# Shaping a minibinder against an NAD-dependent dehydratase

The surface that the binder covered on this NAD-dependent dehydratase from Undibacterium had two main parts. One was a leucine-rich helix that ran into a loop bearing an arginine. The other, beside it, mixed serines and exposed backbone with aromatic side chains. The binder was a 94-residue protein with four helices. All structures and outcomes here were computed, and remain plausible but untested predictions.

Target sequence: MTSILILGATGLVGQQLLTLALDDTRISQVIAPSRRALAAHPKLSNPIVDFEHLPLDASWWRADVVLCALGTTMRLAGSQAAFYRVDHDYVLDAARLAHQAGSSVFVLNSSTGAKLDASSFYLRVKAETERDLAALKFSSLILVRPSLLDGGPRRQQRLGESIAIVLCKLLGPLLTKRLRPISTAKLAKAMLCAGLSAKPGIHVIESEQLH

Starting binder: DDDDDEEEEEIAERIRRLYREYARDYPEKKEEFQDALEAFIIMVSNGEDDDESVEEFIENILNKFEFPNEERVRTIFRLLWELYRHIRRRARRR

Predicted complex (target, then binder):
Amino acid sequence: MTSILILGATGLVGQQLLTLALDDTRISQVIAPSRRALAAHPKLSNPIVDFEHLPLDASWWRADVVLCALGTTMRLAGSQAAFYRVDHDYVLDAARLAHQAGSSVFVLNSSTGAKLDASSFYLRVKAETERDLAALKFSSLILVRPSLLDGGPRRQQRLGESIAIVLCKLLGPLLTKRLRPISTAKLAKAMLCAGLSAKPGIHVIESEQLH
Amino acid sequence: DDDDDEEEEEIAERIRRLYREYARDYPEKKEEFQDALEAFIIMVSNGEDDDESVEEFIENILNKFEFPNEERVRTIFRLLWELYRHIRRRARRR
Repeated sequence: MTSILILGATGLVGQQLLTLALDDTRISQVIAPSRRALAAHPKLSNPIVDFEHLPLDASWWRADVVLCALGTTMRLAGSQAAFYRVDHDYVLDAARLAHQAGSSVFVLNSSTGAKLDASSFYLRVKAETERDLAALKFSSLILVRPSLLDGGPRRQQRLGESIAIVLCKLLGPLLTKRLRPISTAKLAKAMLCAGLSAKPGIHVIESEQLH
Repeated sequence: DDDDDEEEEEIAERIRRLYREYARDYPEKKEEFQDALEAFIIMVSNGEDDDESVEEFIENILNKFEFPNEERVRTIFRLLWELYRHIRRRARRR
């Protein structure tokens, strides 16, 4: 029976990961640290944490699979420094603690276009996080790179993606064939499935493979 | 709103035409252009969506991919930014 650590369980993708993991009979324990309490569930352990002051000695950092949906948007973060703090520093701090505790599989929600020489700051940060996670040497590291996310009622978090979806429709399939939106539920399913069937090494799931 | 729909479609048609002409003239740069377009849309969708970020992005892709006829590429991406802003303005009214 498998234990899962979900990072970012209150976000759009993280809520879907939590629902899927709690309902999966292969999973006996779900650990979901968050700033605010989650709905109780018999399989759920929900330690209340502040990512600026993570508990260094907690035994719950050890899980069979870590599913990471920590992240923010440039709009919500309000600055490049704040974005980097969440999408790079919090991710790496948690990953180091999980690795040191004996967690062997790490699945990251990243982005299509993540490259160290990317033309946007957002994509360069995603790439730095991928690089620095690789340096930790988890037995299995899975980098999932969706394009546009579609779904959920949280207008502020998805205003830019809603606009981008309309833009893609107006431009047509010739220009936007590689920008197919994926639902948050489908992305979460792919992350969970990849973690449960993980193979040794570093693996990339590109956006085309998610459909 | 009918006026918004017409204006947005006019901008989109101009973008599609300029791209078709550019891809015809420089078919060897099709993949790089698609990379740049994807990166642009991901960038703005995640809140990197102000004039300075977009102009910096445009200069970065011109340098990175060494696109021939740089002014044609600038025109296409500035129209993309114009279309994005129009859609954003409409969305905020609702």

Each variant was made from the working design, the best one found up to that point, and compared with it. All mutations were in the binder.

## 1. Position 45

Versus the starting design, the variant with S to A at position 45 was probably an equally good binder. In helix 2, serine and alanine both rested against target E161, and the alanine variant added a backbone hydrogen bond to it. The serine hydroxyl appeared dispensable. The starting sequence remained the working design.

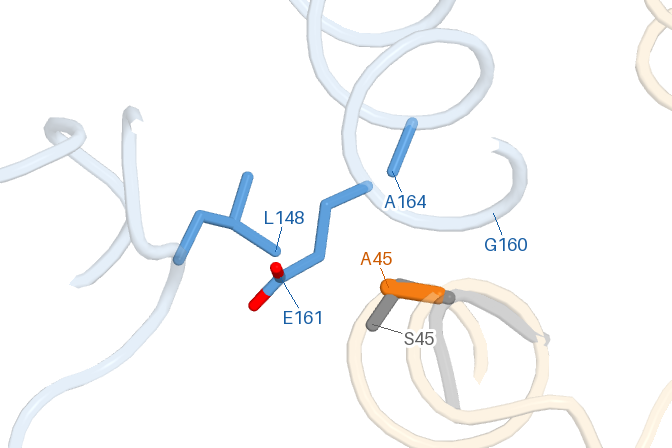
S to A at position 45 near target L148, E161 and A164, with the old side chain gray, the new one orange and target residues blue. The close-ups each come from a single predicted structure, whose polar contacts are dashed; some don't hold up in repeat predictions, and the text doesn't count them.

## 2. Position 91

With A to L at position 91, the predicted hold of the binder on the target tightened. The alanine, in helix 4, had only grazed target L159, whereas leucine lay against L159, S162 and I163. The longer side chain probably buried nonpolar surface that a methyl group could not reach. This variant became the working design.

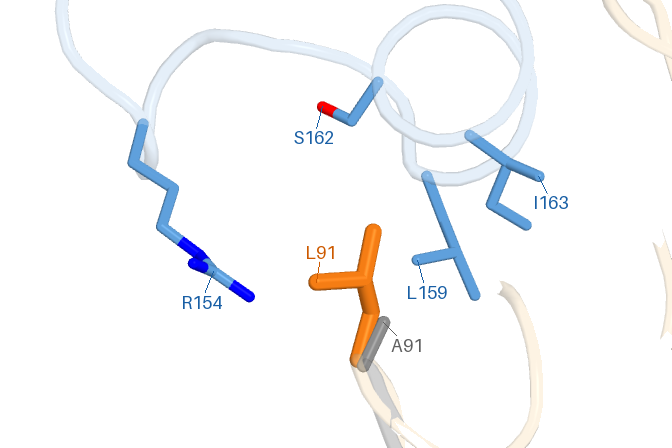
A to L at position 91, with target L159, S162 and I163.

## 3. Position 83

The variant with L to M at position 83 was thought to leave the binder less able to bind the target. In helix 4, methionine kept leucine's contacts with target L167 and L170 and also reached L171. However, binder R16 lost L171, and binder Y19 lost L175. The longer, more flexible side chain may have unsettled the neighboring packing. L83 was retained.

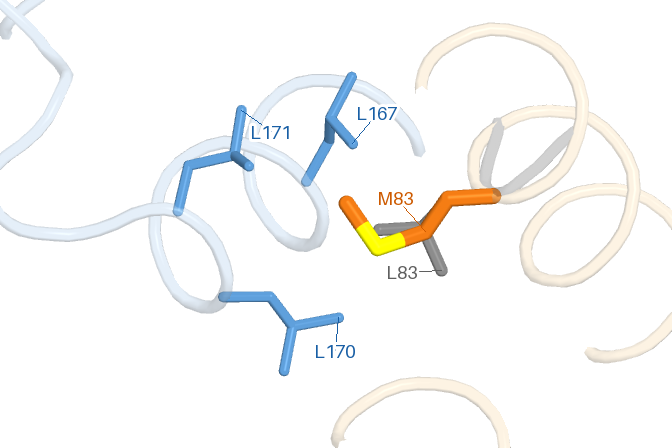
L to M at position 83, with target L167, L170 and L171.

## 4. Positions 37 and 61

Combining L to I at position 37 with I to L at position 61 gave no appreciable change in predicted affinity. In helix 2, residue 37 largely withdrew from target L175. In helix 3, residue 61 went from slight contact with target S119 to a backbone hydrogen bond with it. These effects may have been small or may have cancelled. Neither mutation was kept.

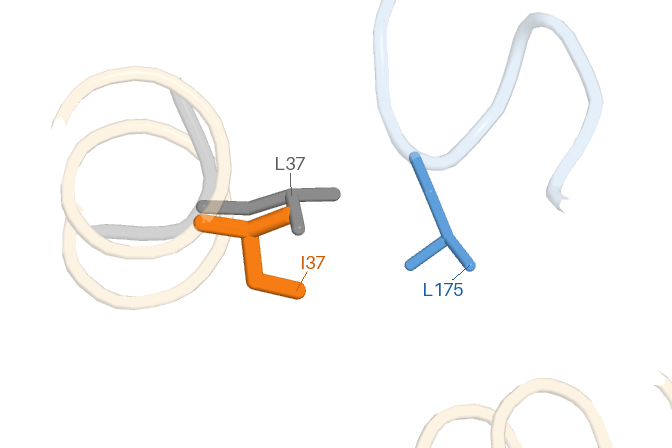
L to I at position 37, with target L175.

## 5. Positions 19 and 48

Versus the working design, the variant with Y to V at position 19 and E to W at position 48 was probably the weaker binder. In helix 1, valine kept target L174 but lost L175. In the loop after helix 2, E48 had hydrogen-bonded to the backbone of target F121 and Y122. Tryptophan gave up those bonds while reaching target Q80 and F83.

A carboxylate suits exposed backbone NH groups, and extra bulk may have been a poor substitute, though this variant alone could not apportion the loss. Both mutations were dropped.

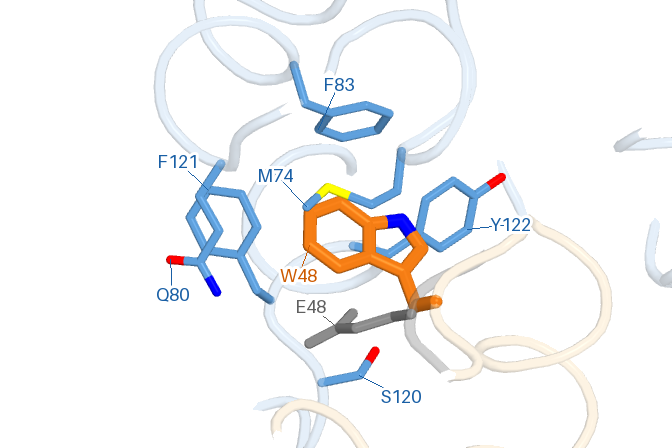
E to W at position 48, with target M74, Q80, F83, F121 and Y122.

## 6. Position 31

With E to D at position 31, the modelled hold on the target was essentially unchanged. The shorter acid in helix 2 lost the salt bridge to target R178 and scarcely reached it. That bridge probably mattered little, perhaps because other binder acids lay near the same arginine. The working design kept E31.

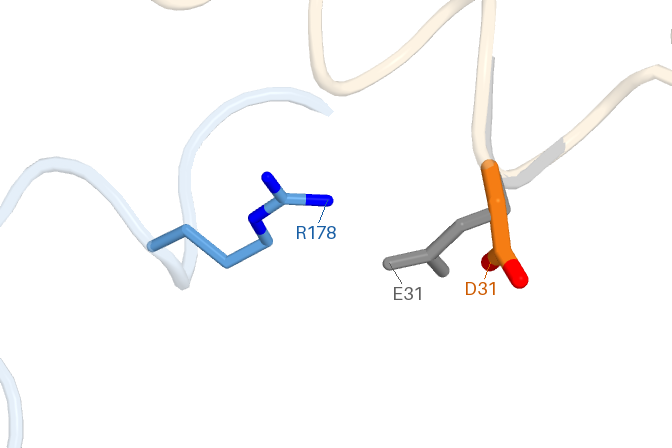
E to D at position 31, with target R178.

## 7. Positions 39 and 45

Together, A to D at position 39 and S to A at position 45 were thought to leave the binder better able to bind the target. Both lay in helix 2. A39 had only brushed target L123, whereas aspartate settled against it and formed a salt bridge with target R178, as binder E31 lost its own. Residue 45 stayed against target E161 but lost a backbone hydrogen bond.

Since the position 45 mutation had been neutral on the starting design, the well-placed new charge was the likelier cause, although D39 was never tested alone. Both mutations entered the working design.

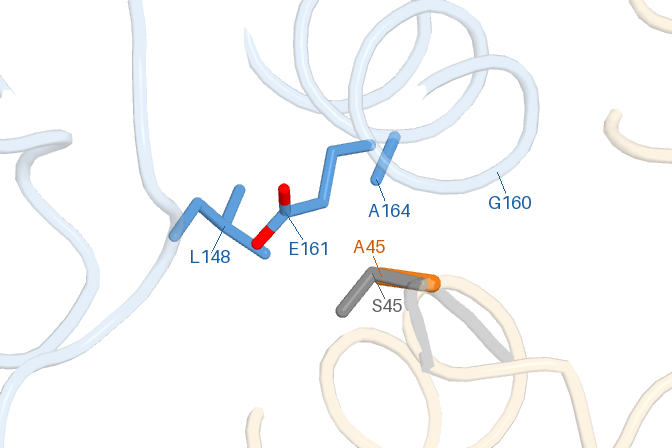
S to A at position 45, with target L148, G160, E161 and A164.

## 8. Positions 19 and 35

Pairing Y to F at position 19 with D to E at position 35 produced no real change in computed affinity. Phenylalanine met target L174 as tyrosine had, so the hydroxyl seemed unnecessary. In helix 2, residue 35 exchanged a salt bridge and backbone hydrogen bond with target R178 for a salt bridge with target K115. One positive partner may have replaced another. Neither mutation was adopted.

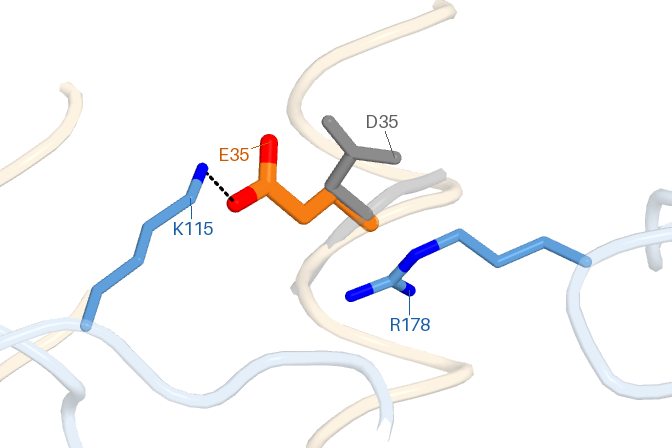
D to E at position 35, with target K115 and R178.

## 9. Position 87

The variant with I to V at position 87 probably bound as well as the working design. Valine, like isoleucine, branches close to the backbone, and from helix 4 it met the same target residues, I163, V166 and L167. The missing carbon apparently contributed little. I87 stayed.

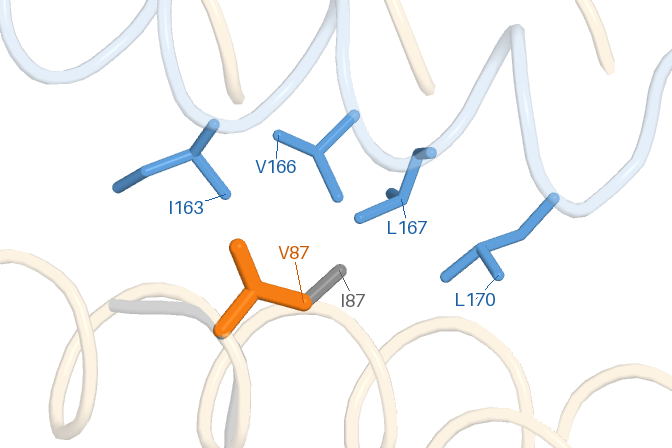
I to V at position 87, with target I163, V166 and L167.

## 10. Position 15

With I to K at position 15, the predicted hold on the target loosened. Isoleucine in helix 1 had rested on target L171, but lysine found no lasting partner. A leucine surface offers nothing to compensate a charge, so the lysine probably turned away and left that surface less covered. The mutation was discarded.

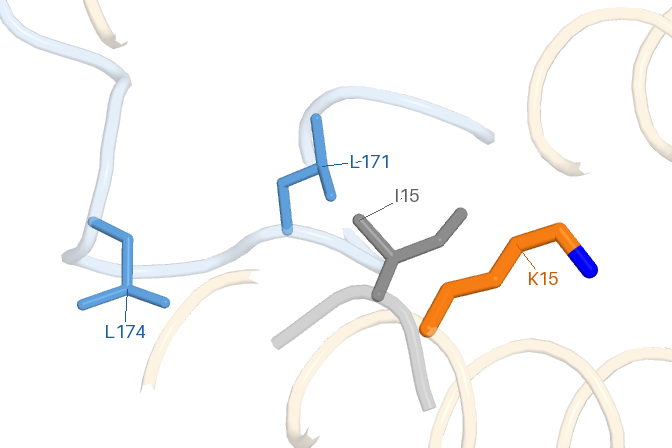
I to K at position 15, with target L171 and L174.

## 11. Positions 38 and 87

The variant with E to W at position 38 and I to L at position 87 was thought to leave the binder far less able to bind the target. In helix 2, E38 had hydrogen-bonded to target T176 and formed a salt bridge with R178. Tryptophan merely lay against R178 and L179, and binder D39 also lost its bridge to R178. At position 87, leucine kept target I163 but lost V166 and L167.

The large ring may have crowded the target loop, or leucine may have fitted the target helix poorly. The two effects were not separated, and neither mutation was kept.

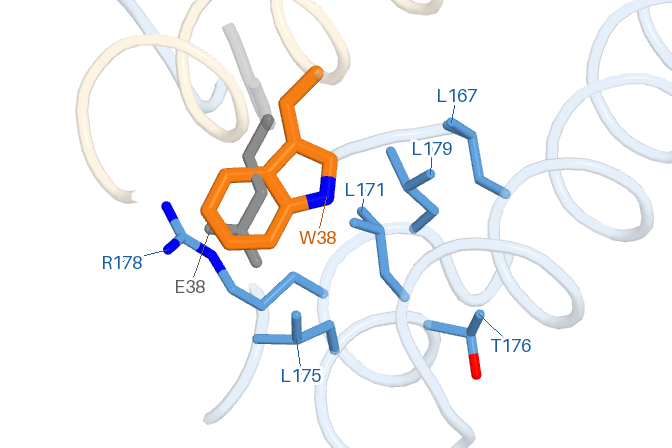
E to W at position 38, with target L175, T176, R178 and L179.

## 12. Positions 39 and 92

Making D to Y at position 39 and R to D at position 92 brought a loss in predicted affinity. Tyrosine touched target G113 and L123 but could not form the salt bridge with R178. In helix 4, aspartate hardly reached target L159, against which the long arginine had lain. The result fitted a useful charge at position 39, although either mutation could have contributed. Both were dropped.

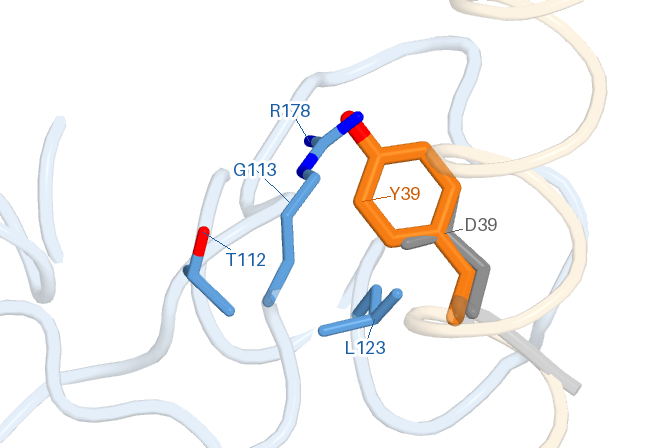
D to Y at position 39, with target G113, L123 and R178.

## 13. Positions 38 and 42

Versus the working design, the variant with E to G at position 38 and I to V at position 42 was probably an equally good binder. Glycine gave up the polar bonds to target T176 and R178. In helix 2, I42 had nestled among target T112, Y122, L123, S147, L148 and L179, whereas valine kept only Y122.

The contacts did not explain this tolerance. It did suggest that losing E38 was not in itself what had hurt variant 11. The working design stood.

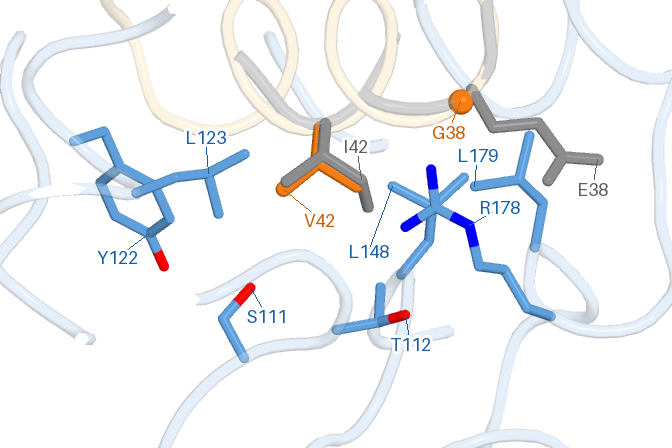
I to V at position 42 and E to G at position 38, with target T112, Y122, L123, L148, R178 and L179.

## 14. Position 19

With Y to V at position 19 alone, the expected hold on the target was much the same. Valine still reached target L174, so an aromatic ring seemed unnecessary. This pointed to the tryptophan at position 48 as the likelier liability in variant 5, though the working design had changed since then. Y19 was retained.

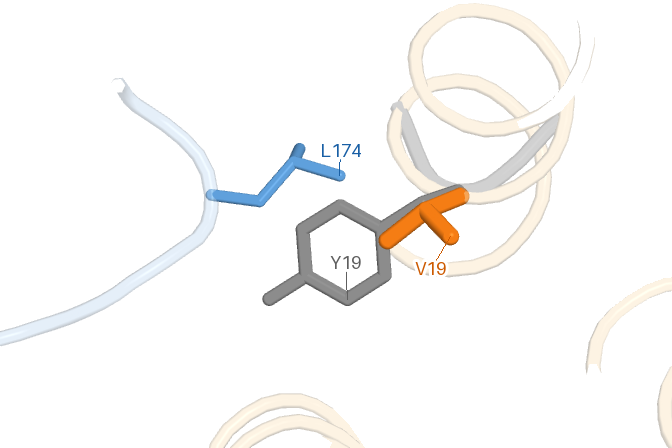
Y to V at position 19, with target L174.

## 15. Positions 42 and 46

The variant with I to G at position 42 and N to S at position 46 was thought to leave the binder much less able to bind the target. Glycine all but emptied the site that isoleucine had filled. At the end of helix 2, serine kept the backbone hydrogen bond with target M74 but lost asparagine's hydrogen bond to Y122.

Valine had been tolerated at position 42, but removing the side chain may have left a cavity and weakened the helix. The lost hydrogen bond could also have mattered. Neither mutation was carried forward.

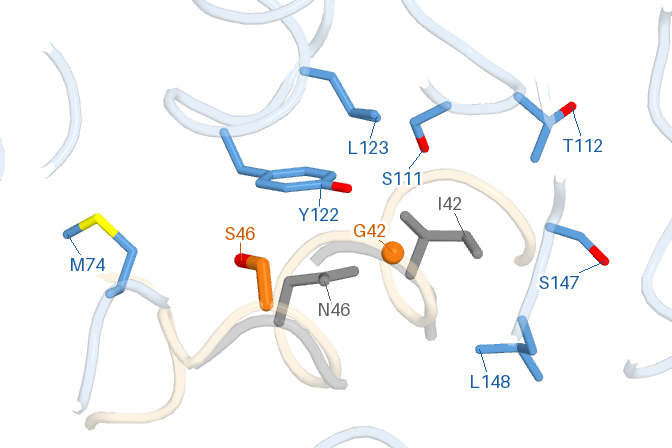
N to S at position 46 and I to G at position 42, with target M74, T112, Y122, L123 and L148.

## 16. Positions 45 and 48

Combining A to L at position 45 with E to A at position 48 caused a large loss in computed affinity. Leucine met target L148 and I163 instead of E161, and may have been too bulky where serine and alanine had fitted. Alanine at position 48 still touched target M74 and Y122 but lost the hydrogen bonds to the backbone of F121 and Y122, as tryptophan had. Either mutation might have been responsible, and both were discarded.

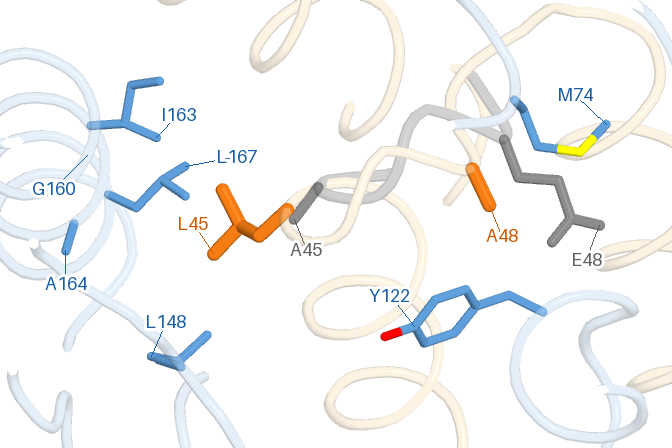
E to A at position 48 and A to L at position 45, with target M74, Y122, L148 and I163.

## 17. Positions 15 and 94

The variant with I to V at position 15 and R to F at position 94 probably bound about as well as the working design. Unlike lysine, valine preserved the nonpolar contact with target L171. At the binder's C-terminus, arginine had lacked a stable partner, and phenylalanine only skimmed target R155. Neither mutation was adopted.

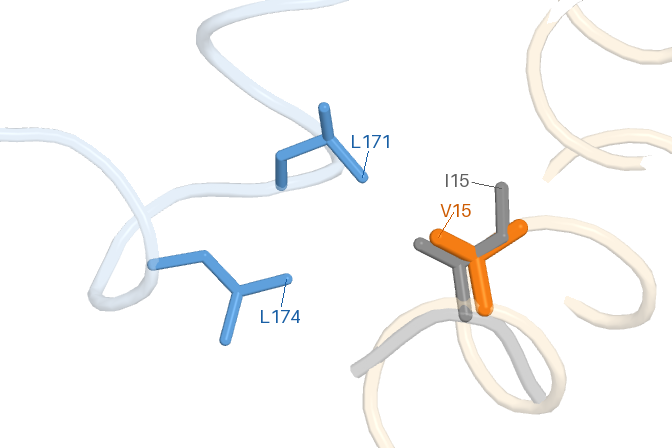
I to V at position 15, with target L171 and L174.

## The final design and what the target favored

The best design was variant 7, carrying A to D at position 39, S to A at position 45 and A to L at position 91. It was predicted to bind far better than the starting design, with a confidently modelled interface.

Final binder: DDDDDEEEEEIAERIRRLYREYARDYPEKKEEFQDALEDFIIMVANGEDDDESVEEFIENILNKFEFPNEERVRTIFRLLWELYRHIRRRLRRR

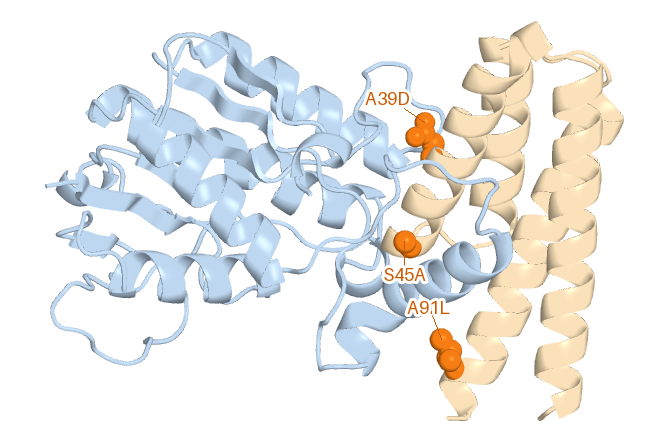
The final complex, with the target pale blue, the binder pale orange and the side chains that differ from the start as orange spheres.

The predictions favored nonpolar cover along the target's leucine-rich helix, supplied by binder I15, I41, L83, I87 and L91. Leucine outperformed alanine at position 91 and methionine at 83. Valine sufficed at 15, 19 and 87, whereas a positive charge at 15 was disfavored.

The evidence elsewhere came mostly from paired mutations and was less certain. It favored an acid at binder position 39 facing target R178, while the acids at 31, 35 and 38 were more replaceable. Near target Y122, it favored a branched nonpolar residue at binder position 42, a small one at 45, and the hydrogen bonds of N46 and E48. The changes to avoid, on these predictions, were added bulk at 38 or 45, glycine at 42, and loss of the carboxylate at 48.